Q: What surface does this nanobody cover on its target, a cupin from Glaciimonas sp. PCH181?

Target sequence: MEREEFANILLNEGFAEGIVVDKESNGFLDSHVHPFEAKALILSGELSLRVGDTEQLYQPGQVFHLPANTLHSERYGSVGVSYLVGRK

Starting nanobody sequence: QVQLQESGGGLVQPGGSLRLSCAASGSIFSKLEMGWYRQPPGKQREWVATIFSNGRIFYADSVKGRFAISRDNAKNTVYLQMNDLKPEDTAVYYCNAANSYGESWGQGTQVTVSS

Predicted starting complex, target first:
């Protein structure tokens, strides 16, 4: 998915304007929750997202979606990850 | 690039209050998402509170009801009012600003809650 298309999806679905988040190489963020819903487009690098028993790798052009209050953990690839995220 | 400068940290007794400030420059402040994170001793940096450019506010469960984030777009400043402080609130507090081009972090301000 291209960035402009994703930004339009965020707007049409009532997300706040997308912001860029950068994460360090080989980083790990232990299990946590957020009270906001998040939808994110991977711009560069890789992110592995674990929700419950499911772990999924996301690469550039792929989108992940986290409902509000979903317990998850994050692991970043060898060059880190950069993503554009909308929150609501 | 956004430049951030935090202030207001210090030593306070349990039950006390502090107000953190973060001044932003170098971008359109009203379009920034502003937030506070903290890093307790020996732990990972954790999210505390966020105020979106549209004014919507979210808090971590551990601070909800005790902390209040606000922004003053005329002064390009975000605040964190911290009430009923507890020893577990001891951390370096970081201001964060983000937009569609990137994010920036402040240098951090130490908050210590001790008898």
């Amino acid at each position: 998915m291209e960035r402009e298309e994703f930004a339009n999806i965020l707007l049409n679905e009532g997300f706040a304007e997308g912001i860029v988040v950068d994460k360090e190489s080989n980083g790990f963020l232990d299990s946590h929750v957020h009270p906001f819903e998040a939808k994110a487009l991977i711009l560069s690098g890789e992110l592995s997202l674990r929700v419950g028993d499911t772990e999924q790798l996301y690469q550039p052009g792929q989108v992940f979606h986290l409902p509000a209050n979903t317990l998850h953990s994050e692991r970043y690839g060898s060059v880190g990850v950069s993503y554009l995220v909308g929150r609501k | 690039q956004v430049q951030l400068q935090e202030s207001g940290g210090g030593l306070v007794q349990p039950g006390g209050s502090l107000r953190l400030s973060c001044a932003a420059s170098g971008s359109i402040f009203s379009k920034l998402e502003m937030g506070w994170y903290r890093q307790p001793p020996g732990k990972q940096r954790e999210w505390v509170a966020t105020i979106f450019s549209n004014g919507r506010i979210f808090y971590a469960d551990s601070v909800k009801g005790r902390f209040a984030i606000s922004r003053d777009n005329a002064k390009n400043t975000v605040y964190l009012q911290m009430n009923d402080l507890k020893p577990e609130d001891t951390a370096v507090y970081y201001c964060n600003a983000a937009n569609s081009y990137g994010e920036s972090w402040g240098q951090g301000t130490q908050v210590t809650v001790s008898s």

A: It covers the target's strand from Ile19 to Asp22, nearby Arg3, Ala16, Arg87 and Lys88, and loops at Phe28 to Asp30 and Pro35 to Phe36. The binder's CDR3 runs along the strand, with Asn99 bonding backbone to backbone with target Val20, while CDR1, CDR2 and the framework meet the rest. Numbering is sequential along each chain, not an antibody scheme. All structures and binding effects here are computed, not measured.

Q: Each variant alters the parent sequence, the best binder so far. What happens with Arg56 to Tyr and Tyr59 to Val in CDR2?

A: The predicted effect is strongly negative, and no reliable binding pose emerges. Arg56 only grazes target Lys88, and Tyr59 target Pro35, so these faint contacts do not explain the loss.

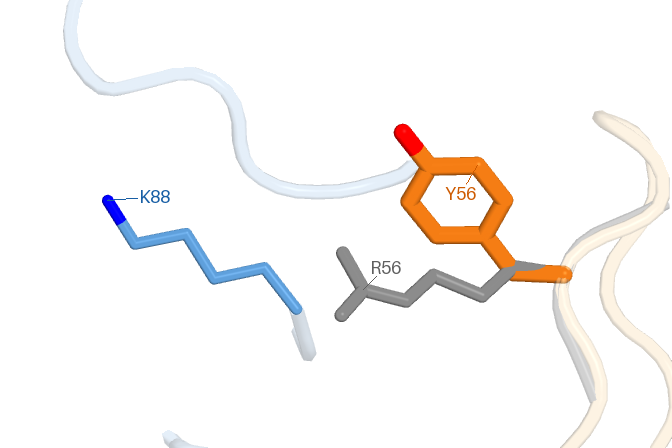
Arg56 to Tyr near target Lys88, laid onto the parent's pose, with the old side chain gray, the new one orange and target residues blue. These views use one predicted model apiece and draw its polar contacts as dashes; the discussion ignores those that don't recur across predictions.

Q: And Phe58 to Ile, also in CDR2?

A: The modelled interface is about as good as before. Phe58 lies against target Pro35, Phe36 and Lys88, whereas the smaller Ile reaches only Phe36. Binder Glu103 gains contact with target Val21, perhaps compensating. The parent keeps Phe58.

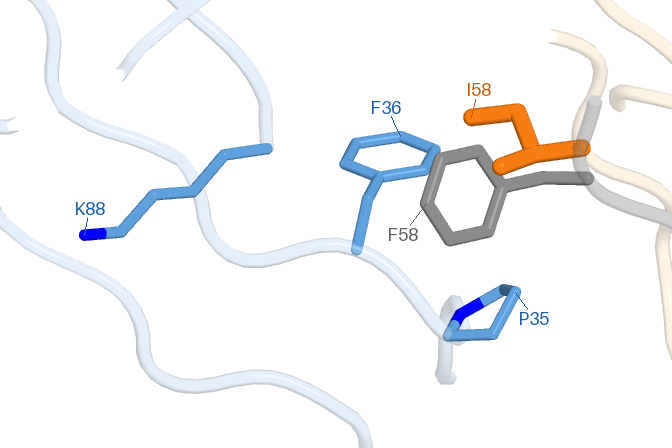
Phe58 to Ile, with target Pro35, Phe36 and Lys88.

Q: What about Ala98 to Glu with Ser100 to Trp in CDR3?

A: This variant is predicted to bind far more weakly, with no dependable pose. In the parent, Ala98 rests on target Ile19, and the backbone of Ser100 hydrogen-bonds to target Arg3. A charge against greasy Ile19 could be costly, as could the bulk of Trp, but the effects cannot be separated.

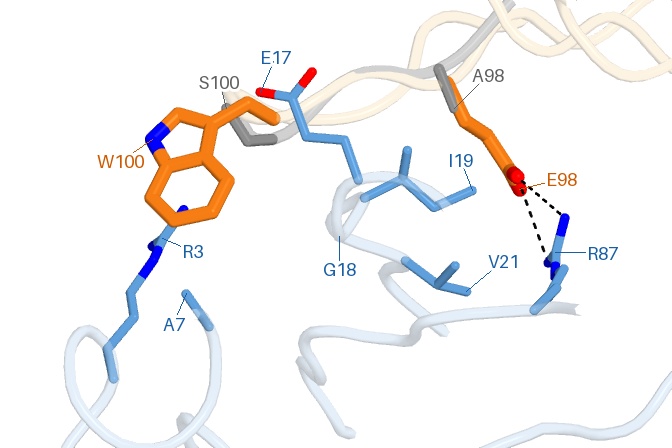
Ala98 to Glu and Ser100 to Trp, with target residues including Arg3 and Ile19.

Q: How does Arg56 to Tyr fare alongside Ala98 to Gly?

A: Predicted binding is essentially unchanged, so the parent stays. Tyr56 settles against target Lys88, while Gly98, lacking a side chain, nearly loses target Ile19. CDR2 gains contacts with target Ala16, Glu17 and Lys88, but binder Gln44 and Glu103 lose their hydrogen bonds to the target backbone. Gains and losses seem to cancel.

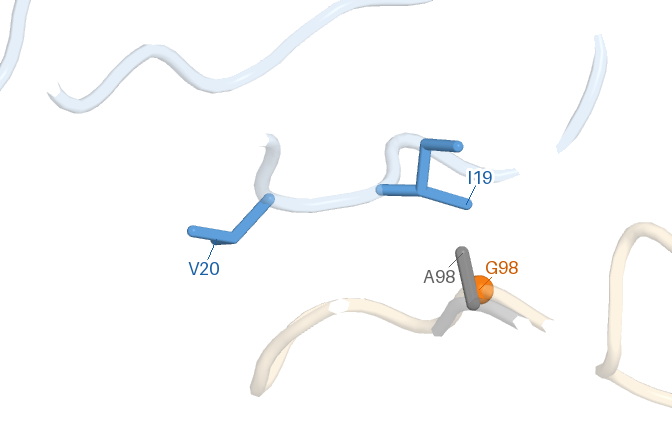
Ala98 to Gly, with target Ile19 and Val20.

Q: What does Tyr59 to Thr do?

A: The predicted effect is neutral, and the substitution is not kept. Like Tyr, Thr merely brushes target Pro35, suggesting that this ring adds little to the interface.

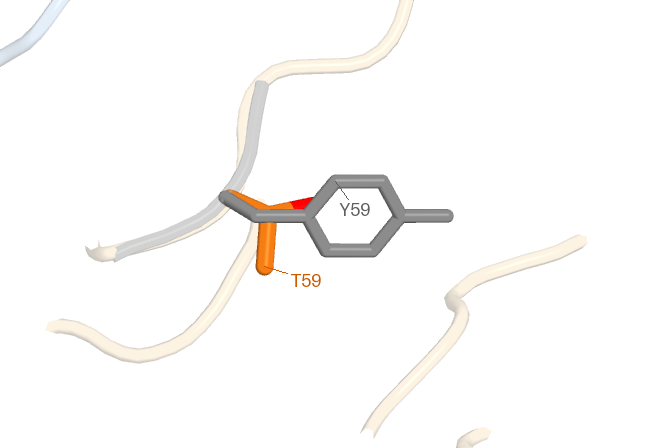
Tyr59 to Thr, with no target residue close enough to be drawn.

Q: And Asn99 to Phe with Tyr101 to Arg?

A: The modelled interface deteriorates sharply, leaving no trustworthy pose. Asn99 pairs with the backbone of target Val20, which Tyr101 only skims. Phe could make the same backbone bond, so the new side chains may instead disturb the shape of CDR3. Either could be responsible.

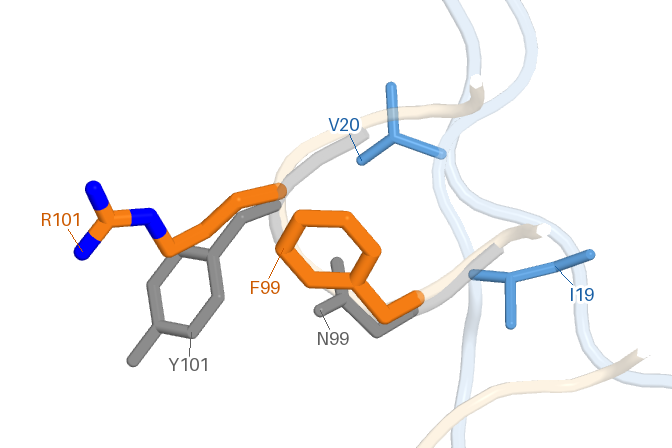
Asn99 to Phe and Tyr101 to Arg, with target Ile19 and Val20.

Q: What comes of Ala98 to Ile?

A: The modelled interaction gets weaker. Ile still rests on target Ile19, and binder Lys31, Ser53 and Asn54 gain contacts around target Ala16 and Glu17. In the framework, however, Gln44 loses its bonds to the backbone of target Phe28 and Asp30, and Trp47 leaves target Pro35. The larger side chain may tilt the nanobody.

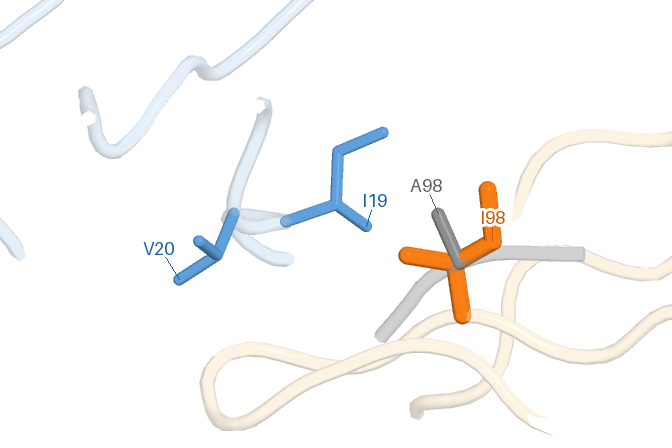
Ala98 to Ile, with target Ile19 and Val20.

Q: What about Ala98 to Lys with Glu103 to Leu?

A: Much weaker binding is predicted, without a convincing pose. Lys puts a long, charged side chain where Ala meets target Ile19, and Leu cannot make Glu103's hydrogen bond to the backbone of target Asp22. Both are plausible causes.

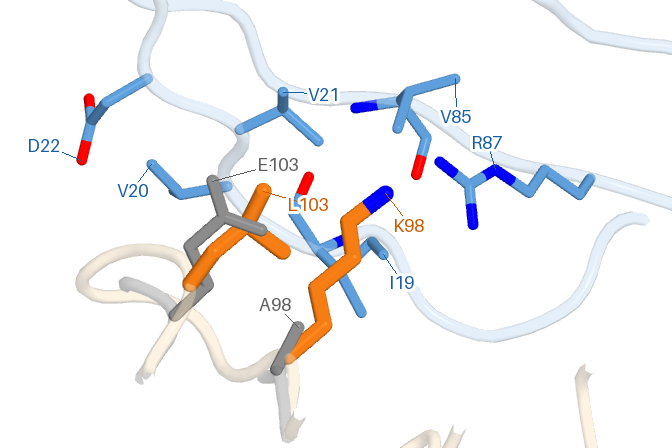
Ala98 to Lys and Glu103 to Leu, laid onto the parent's pose, with target residues including Ile19 and Asp22.

Q: And Ser100 to Tyr?

A: This variant is predicted to bind more tightly and becomes the parent sequence. Tyr keeps the backbone bond to target Arg3, adds a side-chain hydrogen bond to it, and packs against target Arg3 and Leu84. A ring tipped with a hydroxyl seems well suited to this partly charged, partly greasy patch, which Ser is too short to cover.

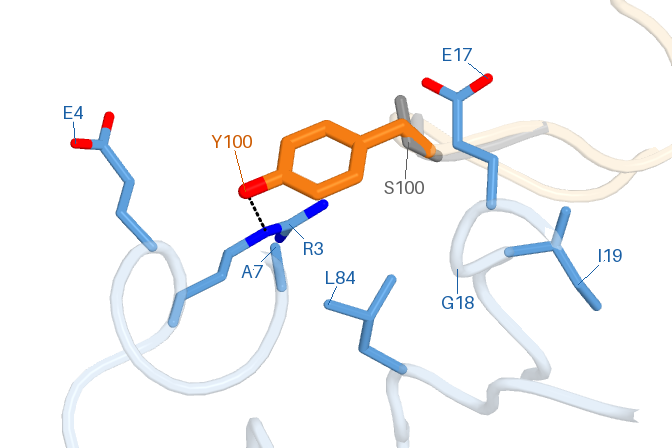
Ser100 to Tyr, with target residues including Arg3 and Leu84.

Q: What follows from Met34 to Leu in CDR1 with Ser53 to Thr in CDR2?

A: The modelled interface improves, and both are carried forward. Position 34 has no consistent target contact either way. Thr53 hydrogen-bonds to the backbone of target Glu17, where Ser made no lasting contact. Binder Phe52 also gains target Phe36 and Lys88, and Asn54 gains target Ala16. CDR2 may be better seated, though neither substitution can be credited alone.

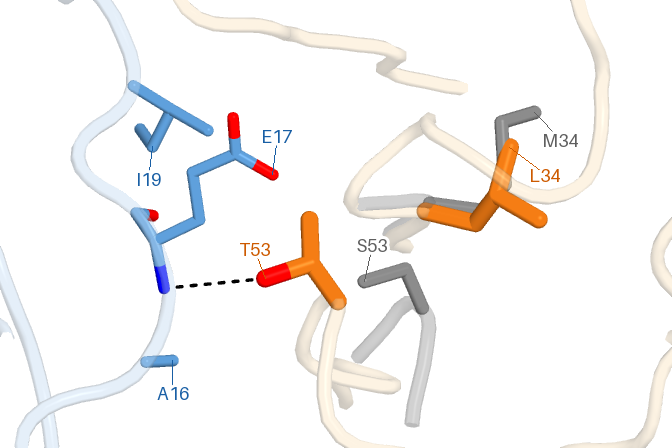
Ser53 to Thr and Met34 to Leu, with target Ala16, Glu17 and Ile19.

Q: How about Thr53 to Leu with Tyr100 to Leu?

A: The predicted effect is negative. Leu53 touches target Glu17 but has no hydroxyl to bond with its backbone. Leu100 retains only the backbone bond to target Arg3, giving up Tyr's other contacts there and at target Leu84. Either loss could matter.

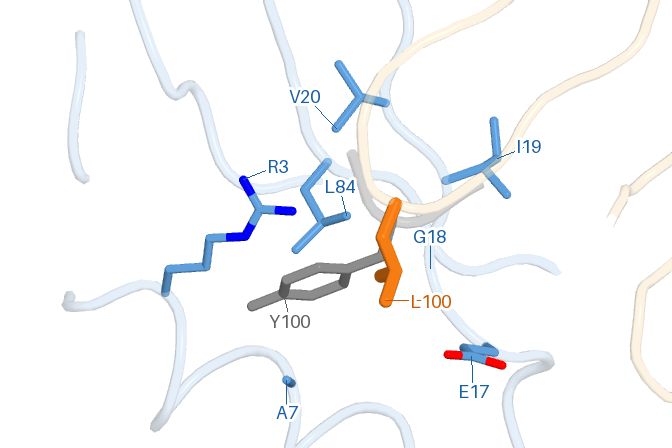
Tyr100 to Leu, with target residues including Arg3 and Leu84.

Q: And Asn54 to Tyr in CDR2?

A: The modelled interaction weakens. Asn54 sits against target Ala16, but Tyr finds no stable partner. Binder Thr53 also loses its bond to target Glu17, and Phe52 its contact with target Phe36 and Lys88, suggesting that the loop shifts.

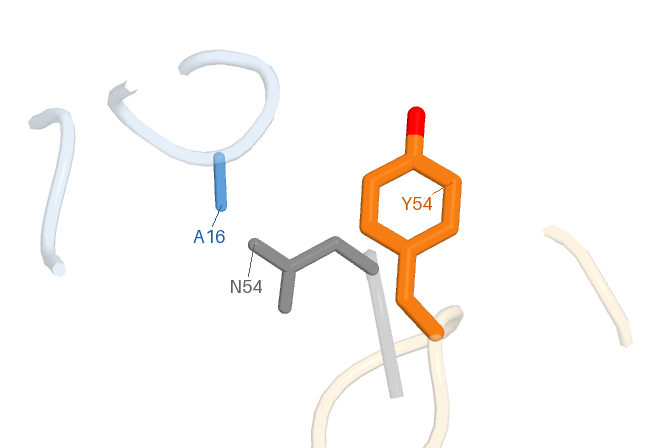
Asn54 to Tyr, with target Ala16.

Q: What does Phe52 to Lys do in the same loop?

A: Predicted binding is far weaker, and no credible pose remains. Phe52 lies against target Phe36, Arg87 and Lys88. Lys probably suffers from bringing a positive charge beside two positive target residues.

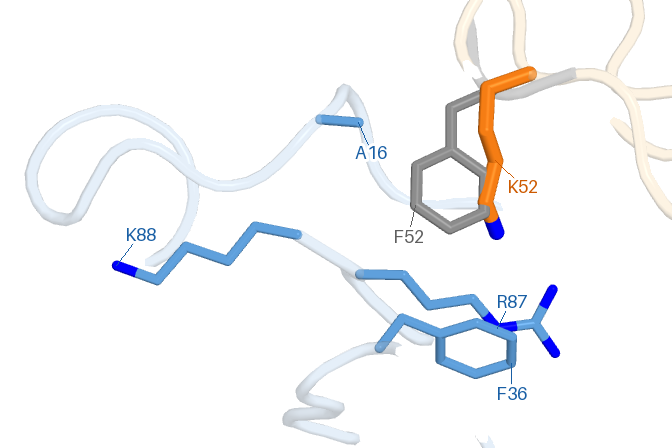
Phe52 to Lys, with target Ala16, Phe36, Arg87 and Lys88.

Q: What about Tyr100 to Gln?

A: The modelled interface deteriorates. Gln preserves the backbone bond to target Arg3 but loses the side-chain bond and the packing on target Arg3 and Leu84. Polarity alone apparently cannot replace the Tyr ring.

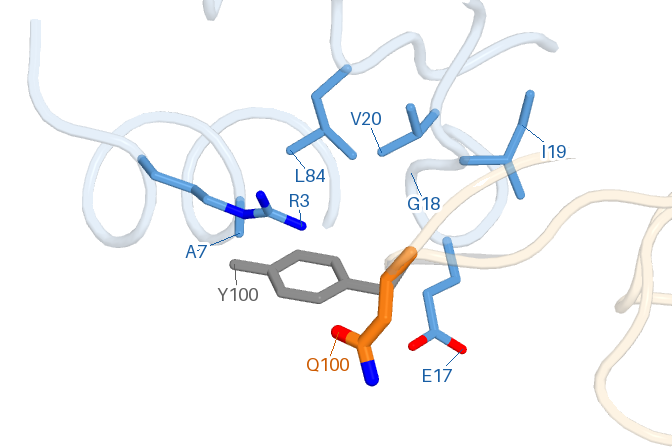
Tyr100 to Gln, with target residues including Arg3 and Leu84.

Q: And Asn54 to Phe?

A: It is predicted to bind more weakly. As with Tyr54, contact with target Ala16 disappears, and binder Phe52 and Thr53 lose the same interactions. That points to the bulky ring, or the loss of Asn, rather than Tyr's hydroxyl.

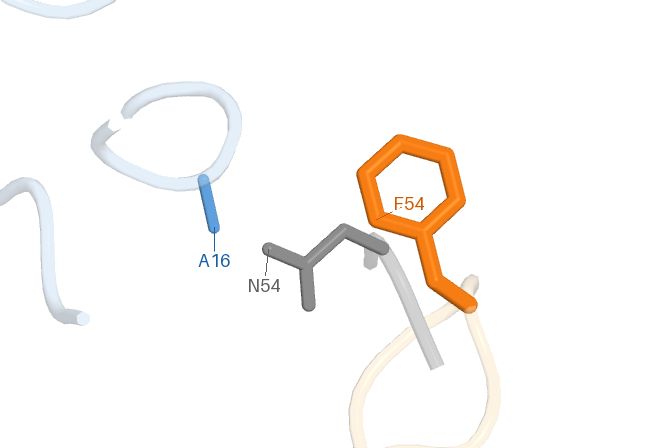
Asn54 to Phe, with target Ala16.

Q: How does Tyr101 to Lys fare?

A: The predicted effect is negative. Both residues make only glancing contact with target Arg3 and Val20, so the contacts offer no explanation. Repulsion from Arg3 is one possibility.

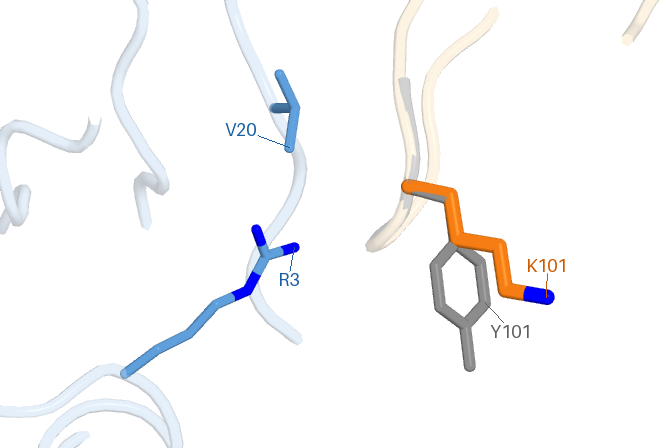
Tyr101 to Lys, with target Arg3 and Val20.

Q: What happens with Phe52 to Leu?

A: The modelled interaction gets stronger, making this the parent sequence. Leu keeps target Arg87 and trades target Phe36 and Lys88 for Ala16. A smaller, uncharged hydrophobic side chain may fit this spot more comfortably, though the contacts alone do not show why.

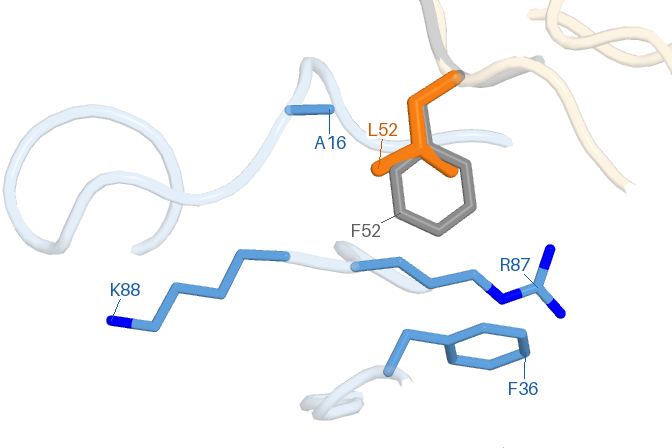
Phe52 to Leu, with target Ala16, Phe36, Arg87 and Lys88.

Q: And Thr53 to Asn?

A: Predicted binding stays about level, and Thr remains. Asn also hydrogen-bonds to the backbone of target Glu17 and adds packing there, while binder Glu33 gains packing on target Arg87. Either small polar residue seems able to serve.

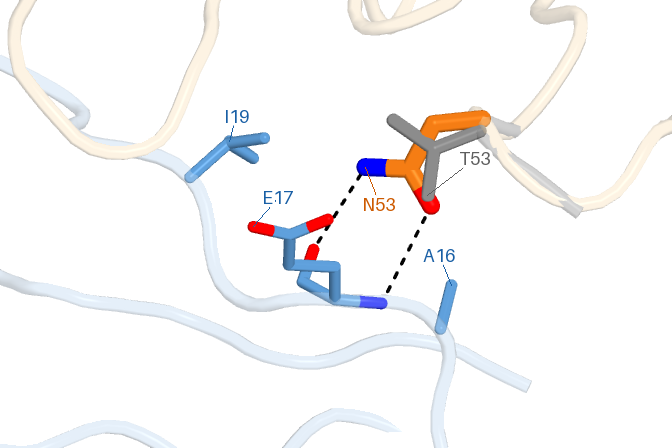
Thr53 to Asn, with target Ala16, Glu17 and Ile19.

Q: What about Glu103 to Phe in CDR3?

A: Weaker binding is predicted. Glu103 hydrogen-bonds to the backbone of target Asp22, despite sitting near that residue's negative charge. Phe removes the repulsion and lies against target Val20 and Val21, but the lost bond appears to matter more.

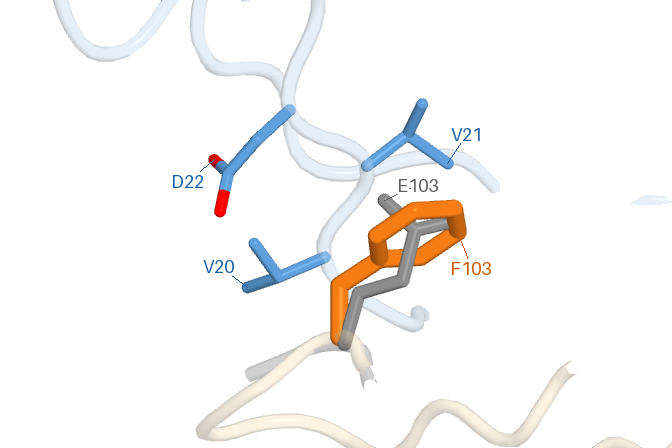
Glu103 to Phe, with target Val20, Val21 and Asp22.

Q: Which design is best overall?

A: The one carrying Met34 to Leu, Phe52 to Leu, Ser53 to Thr and Ser100 to Tyr. It is predicted to bind far more tightly than the starting nanobody, with a confidently modelled interface.

Final sequence: QVQLQESGGGLVQPGGSLRLSCAASGSIFSKLELGWYRQPPGKQREWVATILTNGRIFYADSVKGRFAISRDNAKNTVYLQMNDLKPEDTAVYYCNAANYYGESWGQGTQVTVSS

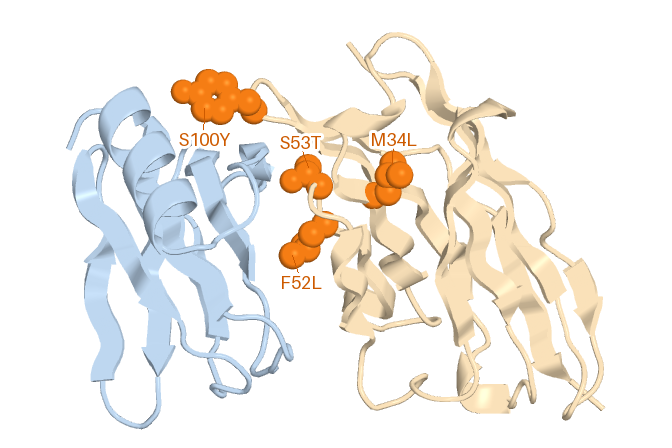
The final complex, with the target pale blue, the binder pale orange and side chains that differ from the start as orange spheres.

Q: What does this target want from a binder?

A: In CDR3, the predictions favor small Ala98 against target Ile19, backbone pairing between Asn99 and target Val20, Tyr100 across target Arg3 and Leu84, and a hydrogen bond from Glu103 to target Asp22. In CDR2, they favor hydrophobic Leu52 beside target Ala16 and Arg87, a small polar residue at 53 bonding to target Glu17, compact Asn54, and Phe or Ile at 58 against target Phe36.

Binder Glu33 forms a salt bridge with target Arg87, Gln44 bonds to the backbone of target Phe28 and Asp30, and Trp47 covers target His34 to Phe36, though none of these three is varied here. The predictions disfavor Lys at binder positions 52 and 101, aromatic rings at 54 and 103, and extra bulk at 98, where charge is also suspect from the paired substitutions.